The binder covered a largely loop-built surface of a phage head-tail adapter protein from Staphylococcaceae. This surface took in the target's N-terminal segment, a strand patch with exposed aromatic side chains and a loop near the C terminus, with acidic residues scattered among them.

Target sequence: MFDYMNEYPHTIEYGSIQKVGKYPNQKEGFVATGKVQGFMDTLNSFEQLQFHQMNMTVSRSLFTPYTFKFNPKKTYFKYDDKVYQCVSDLNDQGGMNEVNQTMLQVTNYGQD

Starting design, a 93-residue minibinder: SDEFLRALFDVLADPGLSPEEKRRRAREVVARFVRRGLLSPEVAERIERRIEEEFERRRGLLRAAEGSAPGARAVLYRFFARQAAEAVAEELQ

This is the structural model for those sequences.
């Protein structure tokens, strides 16, 4: 397969939020469990406004292979020094168990 | 072959072309390479059958792409194009 055909060019960390540091200055922070190859898409202003009207703040959408399984309620993603939480389920694009799309919202955990 | 697969991929992945336009343009790519003597008519026939099979197999994904925002459409079309190009590469062997 040639590099120009790769639909998943981005290396994205995934993991959880855990307490880091020592008492009494512990803070919640992102702790990576692993990496996945995916596509971290950027929403335009119109798309962001549409989600905002549904009371959702969506910063990005994430495309991953269907075989990459995760729990959207517990899994966070780190990319380009920002940490994201999932605000949707994994949506099977086209219903053939090939590509999932998950909507993400940037968090404050990556701001240090 | 690398030239043909790249030309085919570029058509199929193009977010500005509808699935119907992709079908038409893909056939034009095949015909062009046959005229240039780079594909035999027999191989071209197998390739065109395989391309149509990929369009039919992924009708749902192509509909999802059509209904998506431009970035999502680009990703889904690239996935489709890669699958189709891999299928076509098998026919070239």
């Amino acid at each position: 397969m040639f590099d120009y055909m790769n639909e998943y060019p981005h290396t994205i960390e995934y993991g959880s939020i855990q307490k880091v540091g020592k008492y009494p200055n512990q803070k919640e922070g992102f702790v990576a469990t692993g990496k996945v190859q995916g596509f971290m898409d950027t929403l335009n202003s119109f798309e962001q406004l549409q989600f905002h009207q549904m009371n959702m703040t969506v910063s990005r959408s994430l495309f991953t292979p269907y075989t990459f399984k995760f729990n959207p309620k517990k899994t966070y993603f780190k990319y380009d020094d920002k940490v994201y939480q999932c605000v949707s389920d994994l949506n099977d694009q086209g219903g053939m168990n090939e590509v999932n799309q998950t909507m993400l919202q940037v968090t404050n955990y990556g701001q240090d | 072959s690398d030239e043909f697969l790249r030309a085919l991929f570029d058509v199929l992945a193009d977010p500005g072309l509808s699935p119907e336009e992709k079908r038409r343009r893909a056939r034009e790519v095949v015909a062009r390479f046959v005229r240039r003597g780079l594909l035999s008519p027999e191989v071209a026939e197998r390739i065109e059958r395989r391309i149509e099979e990929e369009f039919e197999r992924r009708r749902g994904l192509l509909r999802a792409a059509e209904g998506s925002a431009p970035g999502a459409r680009a990703v889904l079309y690239r996935f489709f194009a890669r699958q189709a190009a891999e299928a076509v590469a098998e026919e070239l062997q």

Binder helix 4 ran across target F39, D41, F63, V99 and E7. Helix 1 met the target's N terminus, and helix 3 reached target M96 and E98. All structures and binding effects described here were computed, and none was measured.

## Step 1: A72Y

Per the model, A72Y probably lowered affinity for the target sharply. Binder A72, in helix 4, had rested against target F63 and hydrogen-bonded through its backbone to target D41. The variant could not be placed reliably, perhaps because a tyrosine ring was too bulky for so close an approach.

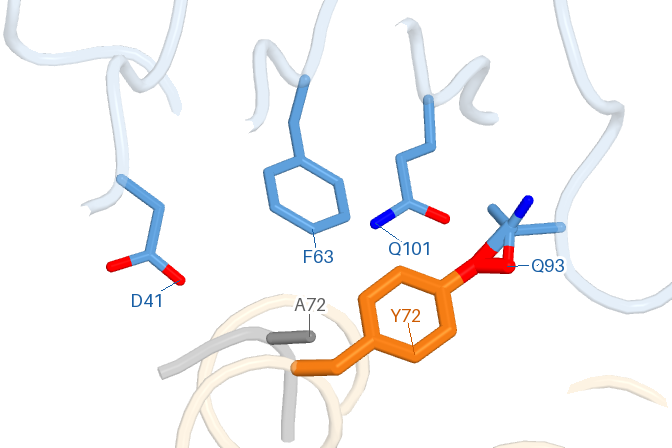
A72Y near target D41 and F63, with the old side chain in gray, the new one in orange and target residues in blue. Here and below, any dashes link polar atoms that lie close in one sampled model; only those that persist from model to model count as bonds in the text.

## Step 2: F9W+R57W

The binder bearing F9W+R57W was predicted to engage the target less tightly than the starting design. F9 in helix 1 had touched target Y4 and M5, and R57 in helix 3 had lain against target M96. With no dependable model of the complex, neither tryptophan could be singled out.

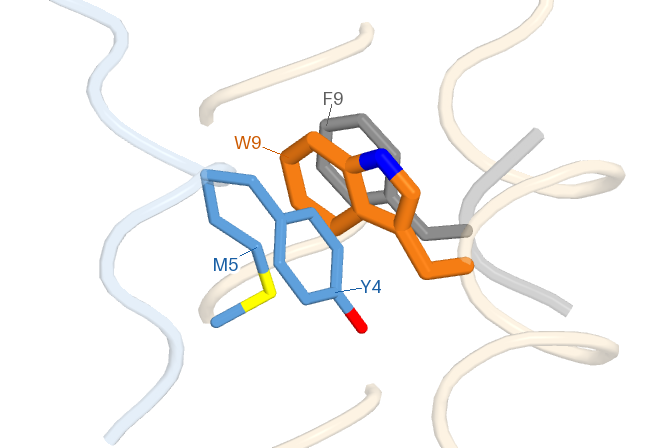
F9W beside target Y4 and M5.

## Step 3: R57Q+L76F

Binding under R57Q+L76F was predicted to be severely impaired. Glutamine shortened and neutralized the side chain next to target M96, while phenylalanine enlarged the helix 4 leucine that met target Q93 and V99. The binder's position became uncertain, and either replacement could have been responsible.

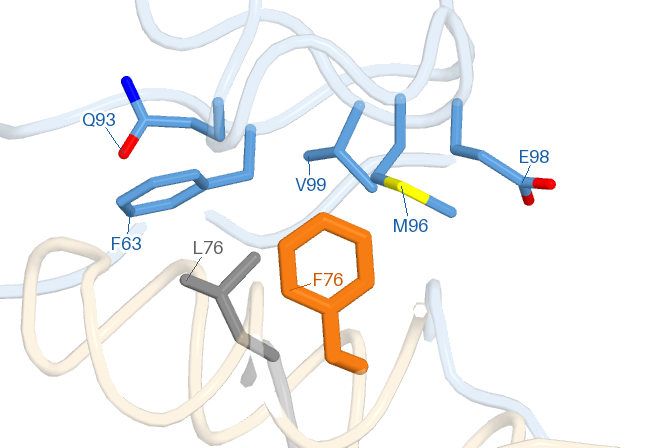
L76F among target F63, Q93 and V99.

## Step 4: R57P+R58Q

In the model, R57P+R58Q probably cost a great deal of affinity, and no clear binding arrangement emerged. Proline tends to disrupt a helix, and here it replaced the contact with target M96. Glutamine removed the charge with which binder R58 had formed a salt bridge to target E98. Both were plausible causes.

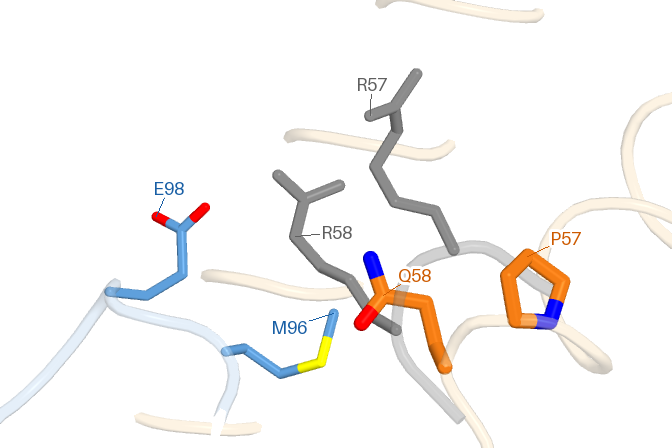
R57P+R58Q near target M96 and E98.

## Step 5: G60R+A64L

The binder carrying G60R+A64L was expected to hold the target far less tightly than the starting design. In helix 3, G60 had only grazed target G94, and A64 had grazed target Q93 and G94. Larger side chains may have crowded that loop, but the complex was too uncertain to confirm this.

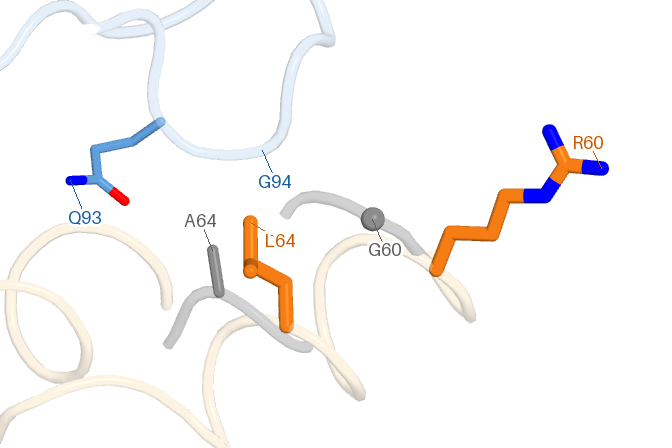
G60R+A64L facing target Q93 and G94.

## Step 6: L76F

With L76F alone, predicted binding was impaired, and the binder again lacked a reliable placement. The space by target Q93 and V99 apparently suited leucine better than a rigid ring. The loss was smaller than in step 3, suggesting that R57Q had added harm there.

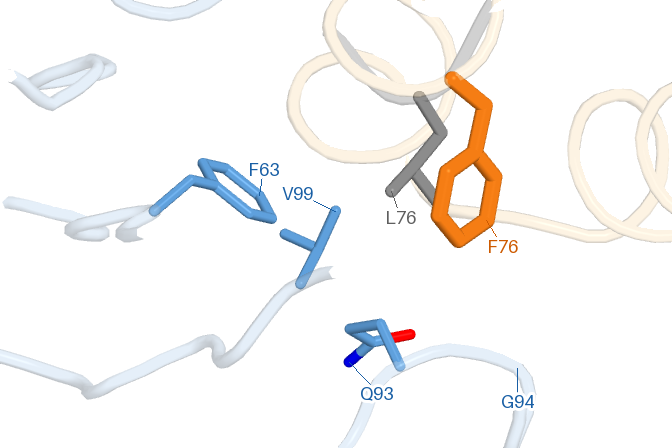
L76F near target Q93, G94 and V99.

## Step 7: D2E+A72N

According to the model, D2E+A72N probably reduced affinity greatly. D2E lengthened a helix 1 acid beside target F2, and A72N brought a polar amide to the site by target D41 and F63. The result echoed step 1, though without a trustworthy complex or separate tests it could not be pinned on A72N.

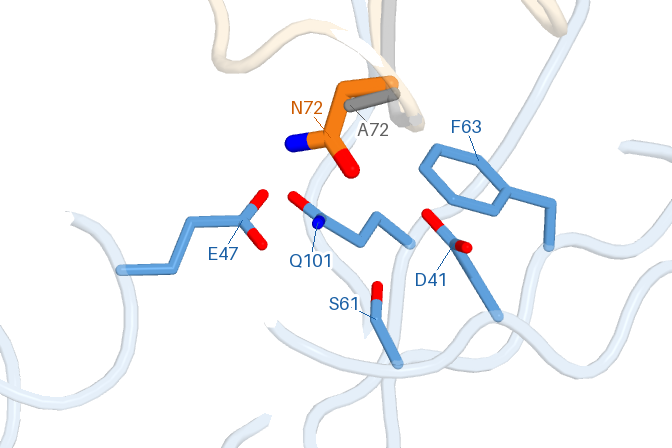
A72N near target D41, S61 and F63.

## Step 8: R82K

The R82K binder was predicted to engage the target less tightly than the starting design. R82 in helix 4 had lain along target M1 and M5 and formed a salt bridge with target E7. Lysine kept the charge, yet the binding arrangement became unclear. Arginine's reach and broad guanidinium group may therefore have mattered too.

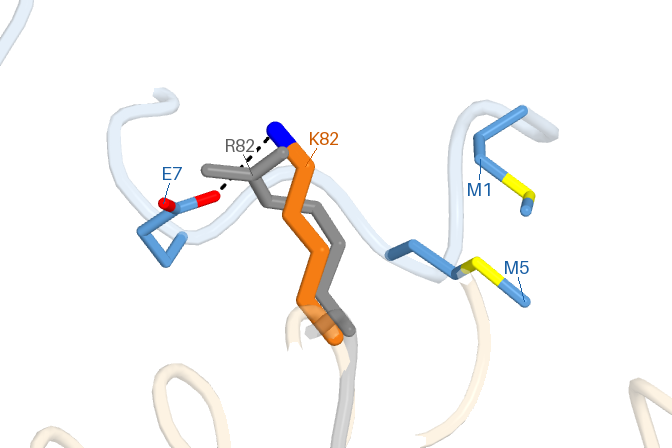
R82K with target M1, M5 and E7.

## Step 9: A69Y

Computed binding under A69Y was weakened. A69, in the loop before helix 4, had touched target E47. Tyrosine gave no convincing complex, possibly because the loop passed too near the target to admit a ring.

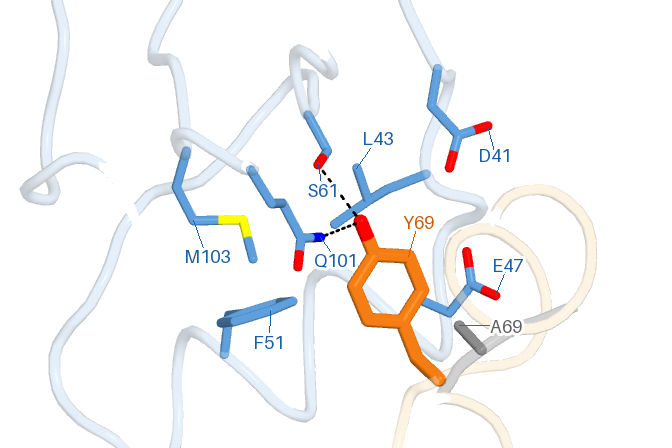
A69Y near target L43, E47 and F51.

## Step 10: R82N

Per the model, R82N probably lowered affinity steeply, and the binder's placement was unresolved. Short, neutral asparagine could not reproduce the salt bridge to target E7. It fared worse than lysine, consistent with a need for both charge and length. The starting design remained the best design so far.

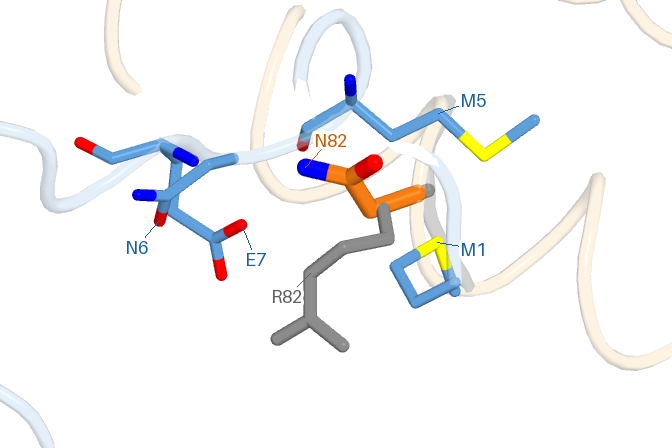
R82N, laid onto the earlier design's pose, near target M1, M5 and E7.

## Step 11: V75F+Q83R

The binder bearing V75F+Q83R was predicted to engage the target more tightly than the starting design. Both replacements lay in helix 4. Valine had touched target F39 and F63; phenylalanine kept these and also reached target E7, Y8 and V99, apparently filling an aromatic-lined patch more fully. Q83 had made no lasting contact, whereas R83 formed a salt bridge with target E7.

Binder L76 also gained contact with target F63, while binder R78 lost its hydrogen bond to the backbone of target Y4. Credit could not be divided here, and both replacements were carried forward.

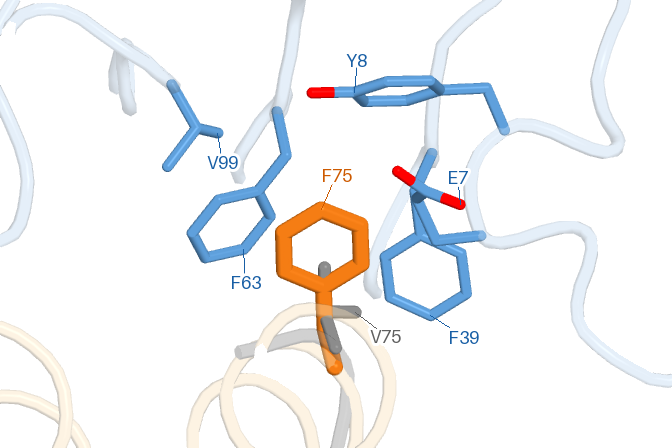
V75F among target E7, Y8, F39, F63 and V99.

## Step 12: A72E

Binding under A72E was predicted to be impaired. Glutamate kept the backbone hydrogen bond to target D41 and the contact with target F63, and added hydrogen bonds to target S61 and Q101. However, it also put a negative charge close to D41, and the repulsion probably outweighed those gains. Alanine stayed.

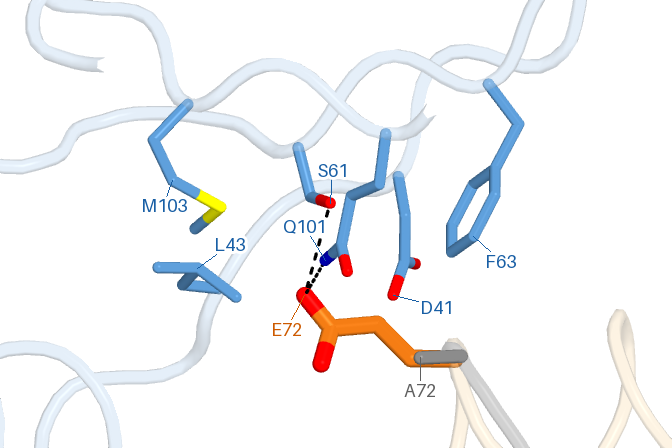
A72E near target D41, S61, F63 and Q101.

## Step 13: F9Y+F79R

In the model, F9Y+F79R probably decreased affinity. Binder residue 9 traded target Y4 and M5 for target F2. In helix 4, F79 had lain against target E7, E98 and V99. Arginine there formed salt bridges with both glutamates and a hydrogen bond to target Y8. These may have been a poor exchange for the ring's nonpolar contact, although F9Y could also have caused the loss. Neither was kept.

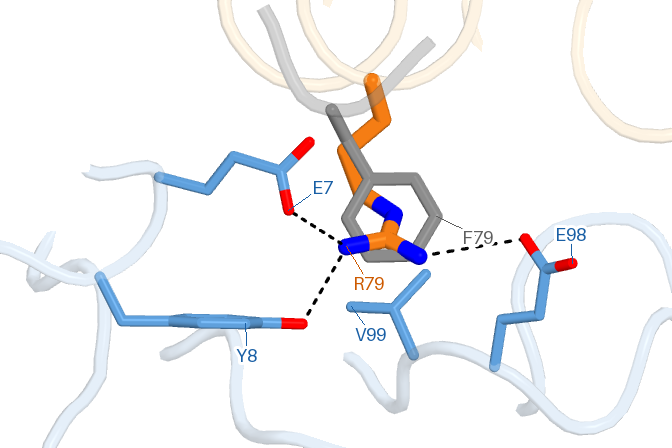
F79R with target E7, Y8, E98 and V99.

## Step 14: G71K+E86I

The binder with G71K+E86I was expected to engage the target about as tightly as the best design so far. In helix 4, K71 only skimmed target F39 and D41, as glycine had, along with T42. I86 gave up the glutamate's marginal contact with target M1. Binder A85 gained target F2, while A72 lost its hydrogen bond to target D41 and F75 lost target E7. The pair was not adopted.

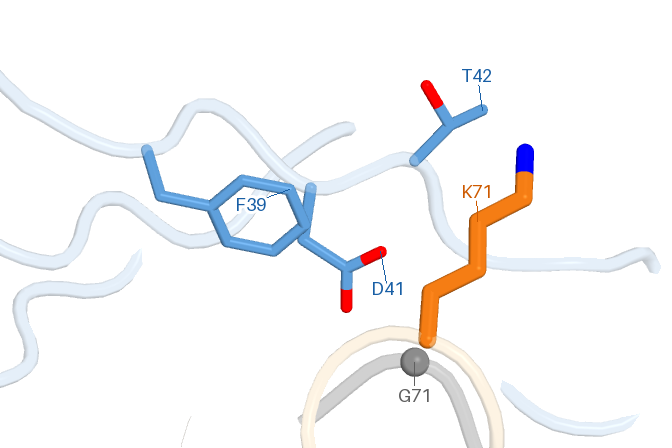
G71K near target F39, D41 and T42.

## Step 15: Y77F

Predicted binding under Y77F was improved. Neither side chain at this helix 4 position touched the target consistently, so the contacts did not explain the gain. Removing the hydroxyl may have helped the binder's own packing. Y77F was carried forward.

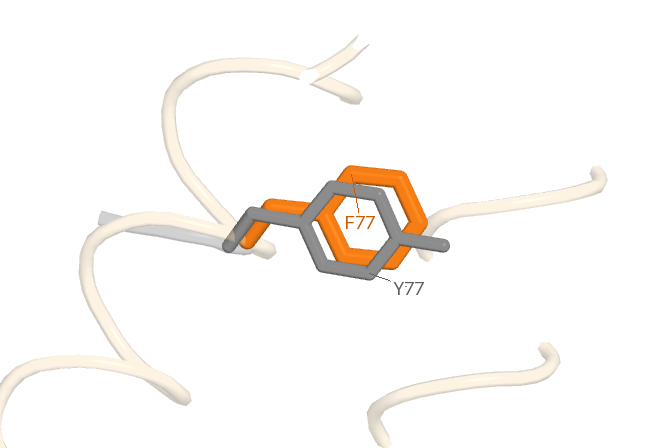
Y77F, with no target residue close enough to be drawn.

## Step 16: F75V

Per the model, the reversion F75V probably lowered affinity by a wide margin. Valine retained target F39 and F63 but lost E7, Y8 and V99. Binder A72 also lost target F63, and binder R83 lost a salt bridge it had by then formed with target E98. Contacts gained with target F2 and Y4 did not compensate. This isolated the ring at position 75 as a major contributor, and it was retained.

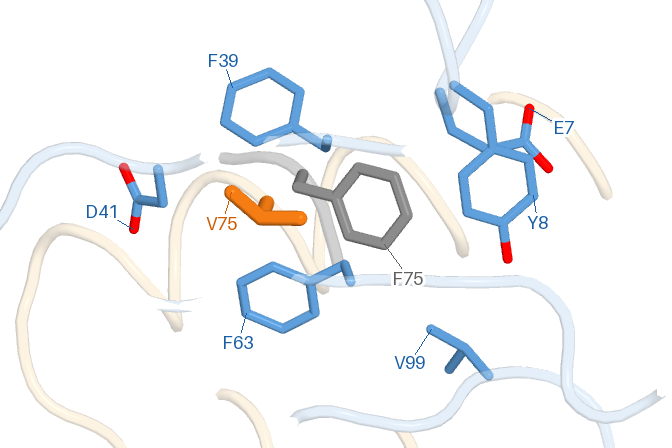
F75V among target Y8, F39, F63 and V99.

## Step 17: R58Q

The binder bearing R58Q was predicted to engage the target far less tightly than the best design so far. The salt bridge from this helix 3 position to target E98 dwindled to a faint touch. Binder R57 paired with E98 instead, but evidently was no adequate substitute. R58Q may likewise have contributed to the loss in step 4, and arginine stayed.

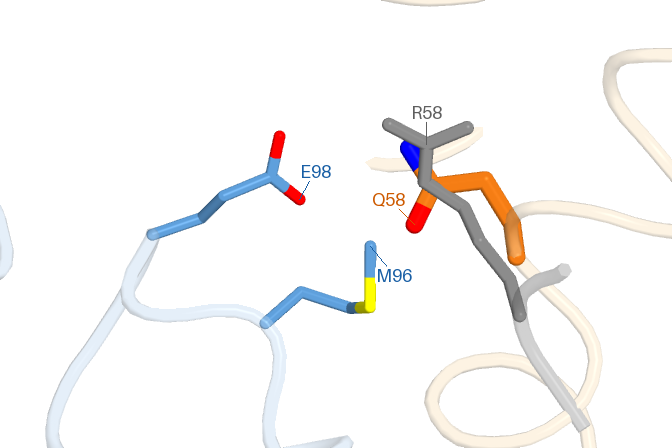
R58Q near target M96 and E98.

## Step 18: F79Y

Binding under F79Y was computed to be impaired. Tyrosine still met target E7 and E98 but no longer V99. Binder L61 lost target Q93 and R83 lost its salt bridge to target E98, although A85 gained target M5. The hydroxyl may have shifted the ring off its nonpolar partner. As in step 13, a more polar residue here accompanied a loss, and F79 remained.

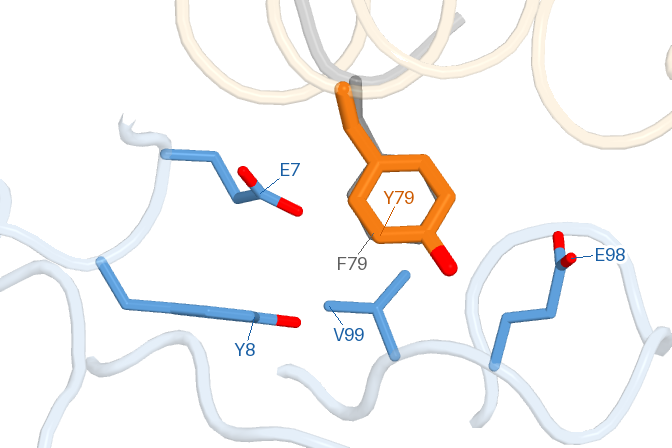
F79Y with target E7, E98 and V99.

## Step 19: A69G

According to the model, A69G probably boosted affinity. The alanine's contact with target E47 gave way to a backbone hydrogen bond with the same residue, while binder F75 lost its contact with target E7. Glycine's small size and flexibility may have let the loop settle against the target, which would also fit the poor result with tyrosine. A69G was kept.

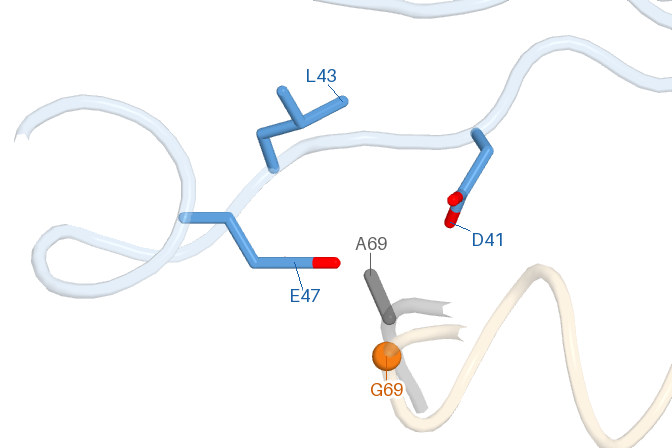
A69G near target D41, L43 and E47.

## The final design

The best design overall carried A69G+V75F+Y77F+Q83R. It was predicted to bind far better than the starting design, with a confidently modelled interface.

Final sequence: SDEFLRALFDVLADPGLSPEEKRRRAREVVARFVRRGLLSPEVAERIERRIEEEFERRRGLLRAAEGSGPGARAFLFRFFARRAAEAVAEELQ

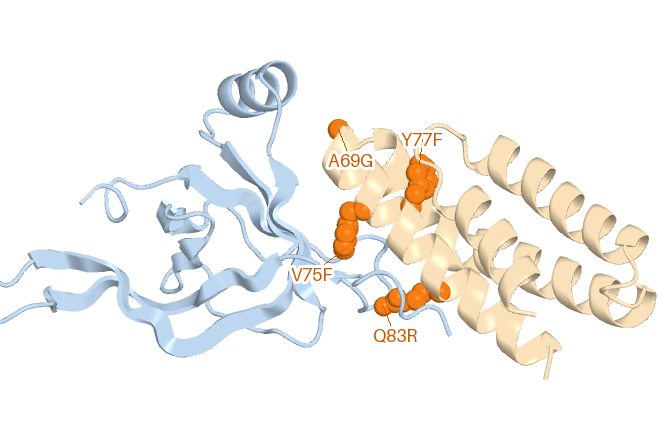
The whole final complex, with the target in pale blue, the binder in pale orange and side chains that differ from the start as orange spheres.

## What this target wants

The predictions favored a nonpolar center on binder helix 4: F75 against target Y8, F39, F63 and V99, L76 against target F63 and Q93, and F79 against target E7, E98 and V99. Valine at 75, phenylalanine at 76 and tyrosine at 79 each did worse. Behind this face, phenylalanine was preferred to tyrosine at 77, for unclear reasons.

Around that center, the predictions favored arginines facing the target's glutamates, with binder R58 at E98 and R82 at E7. Glutamine at 58 and lysine or asparagine at 82 were poor substitutes. R83 also paired with target E7, though its benefit was never isolated. Binder F9, by target F2 and Y4, and R57, by target M96, were replaced only in pairs, all unfavorable.

Where the binder's backbone met the target, the predictions favored small residues: glycine at 69 by target E47, and alanine at 72 by target D41 and F63. They argued against bulky rings at either position, an acid next to target D41, and enlarging binder positions 60 and 64 together.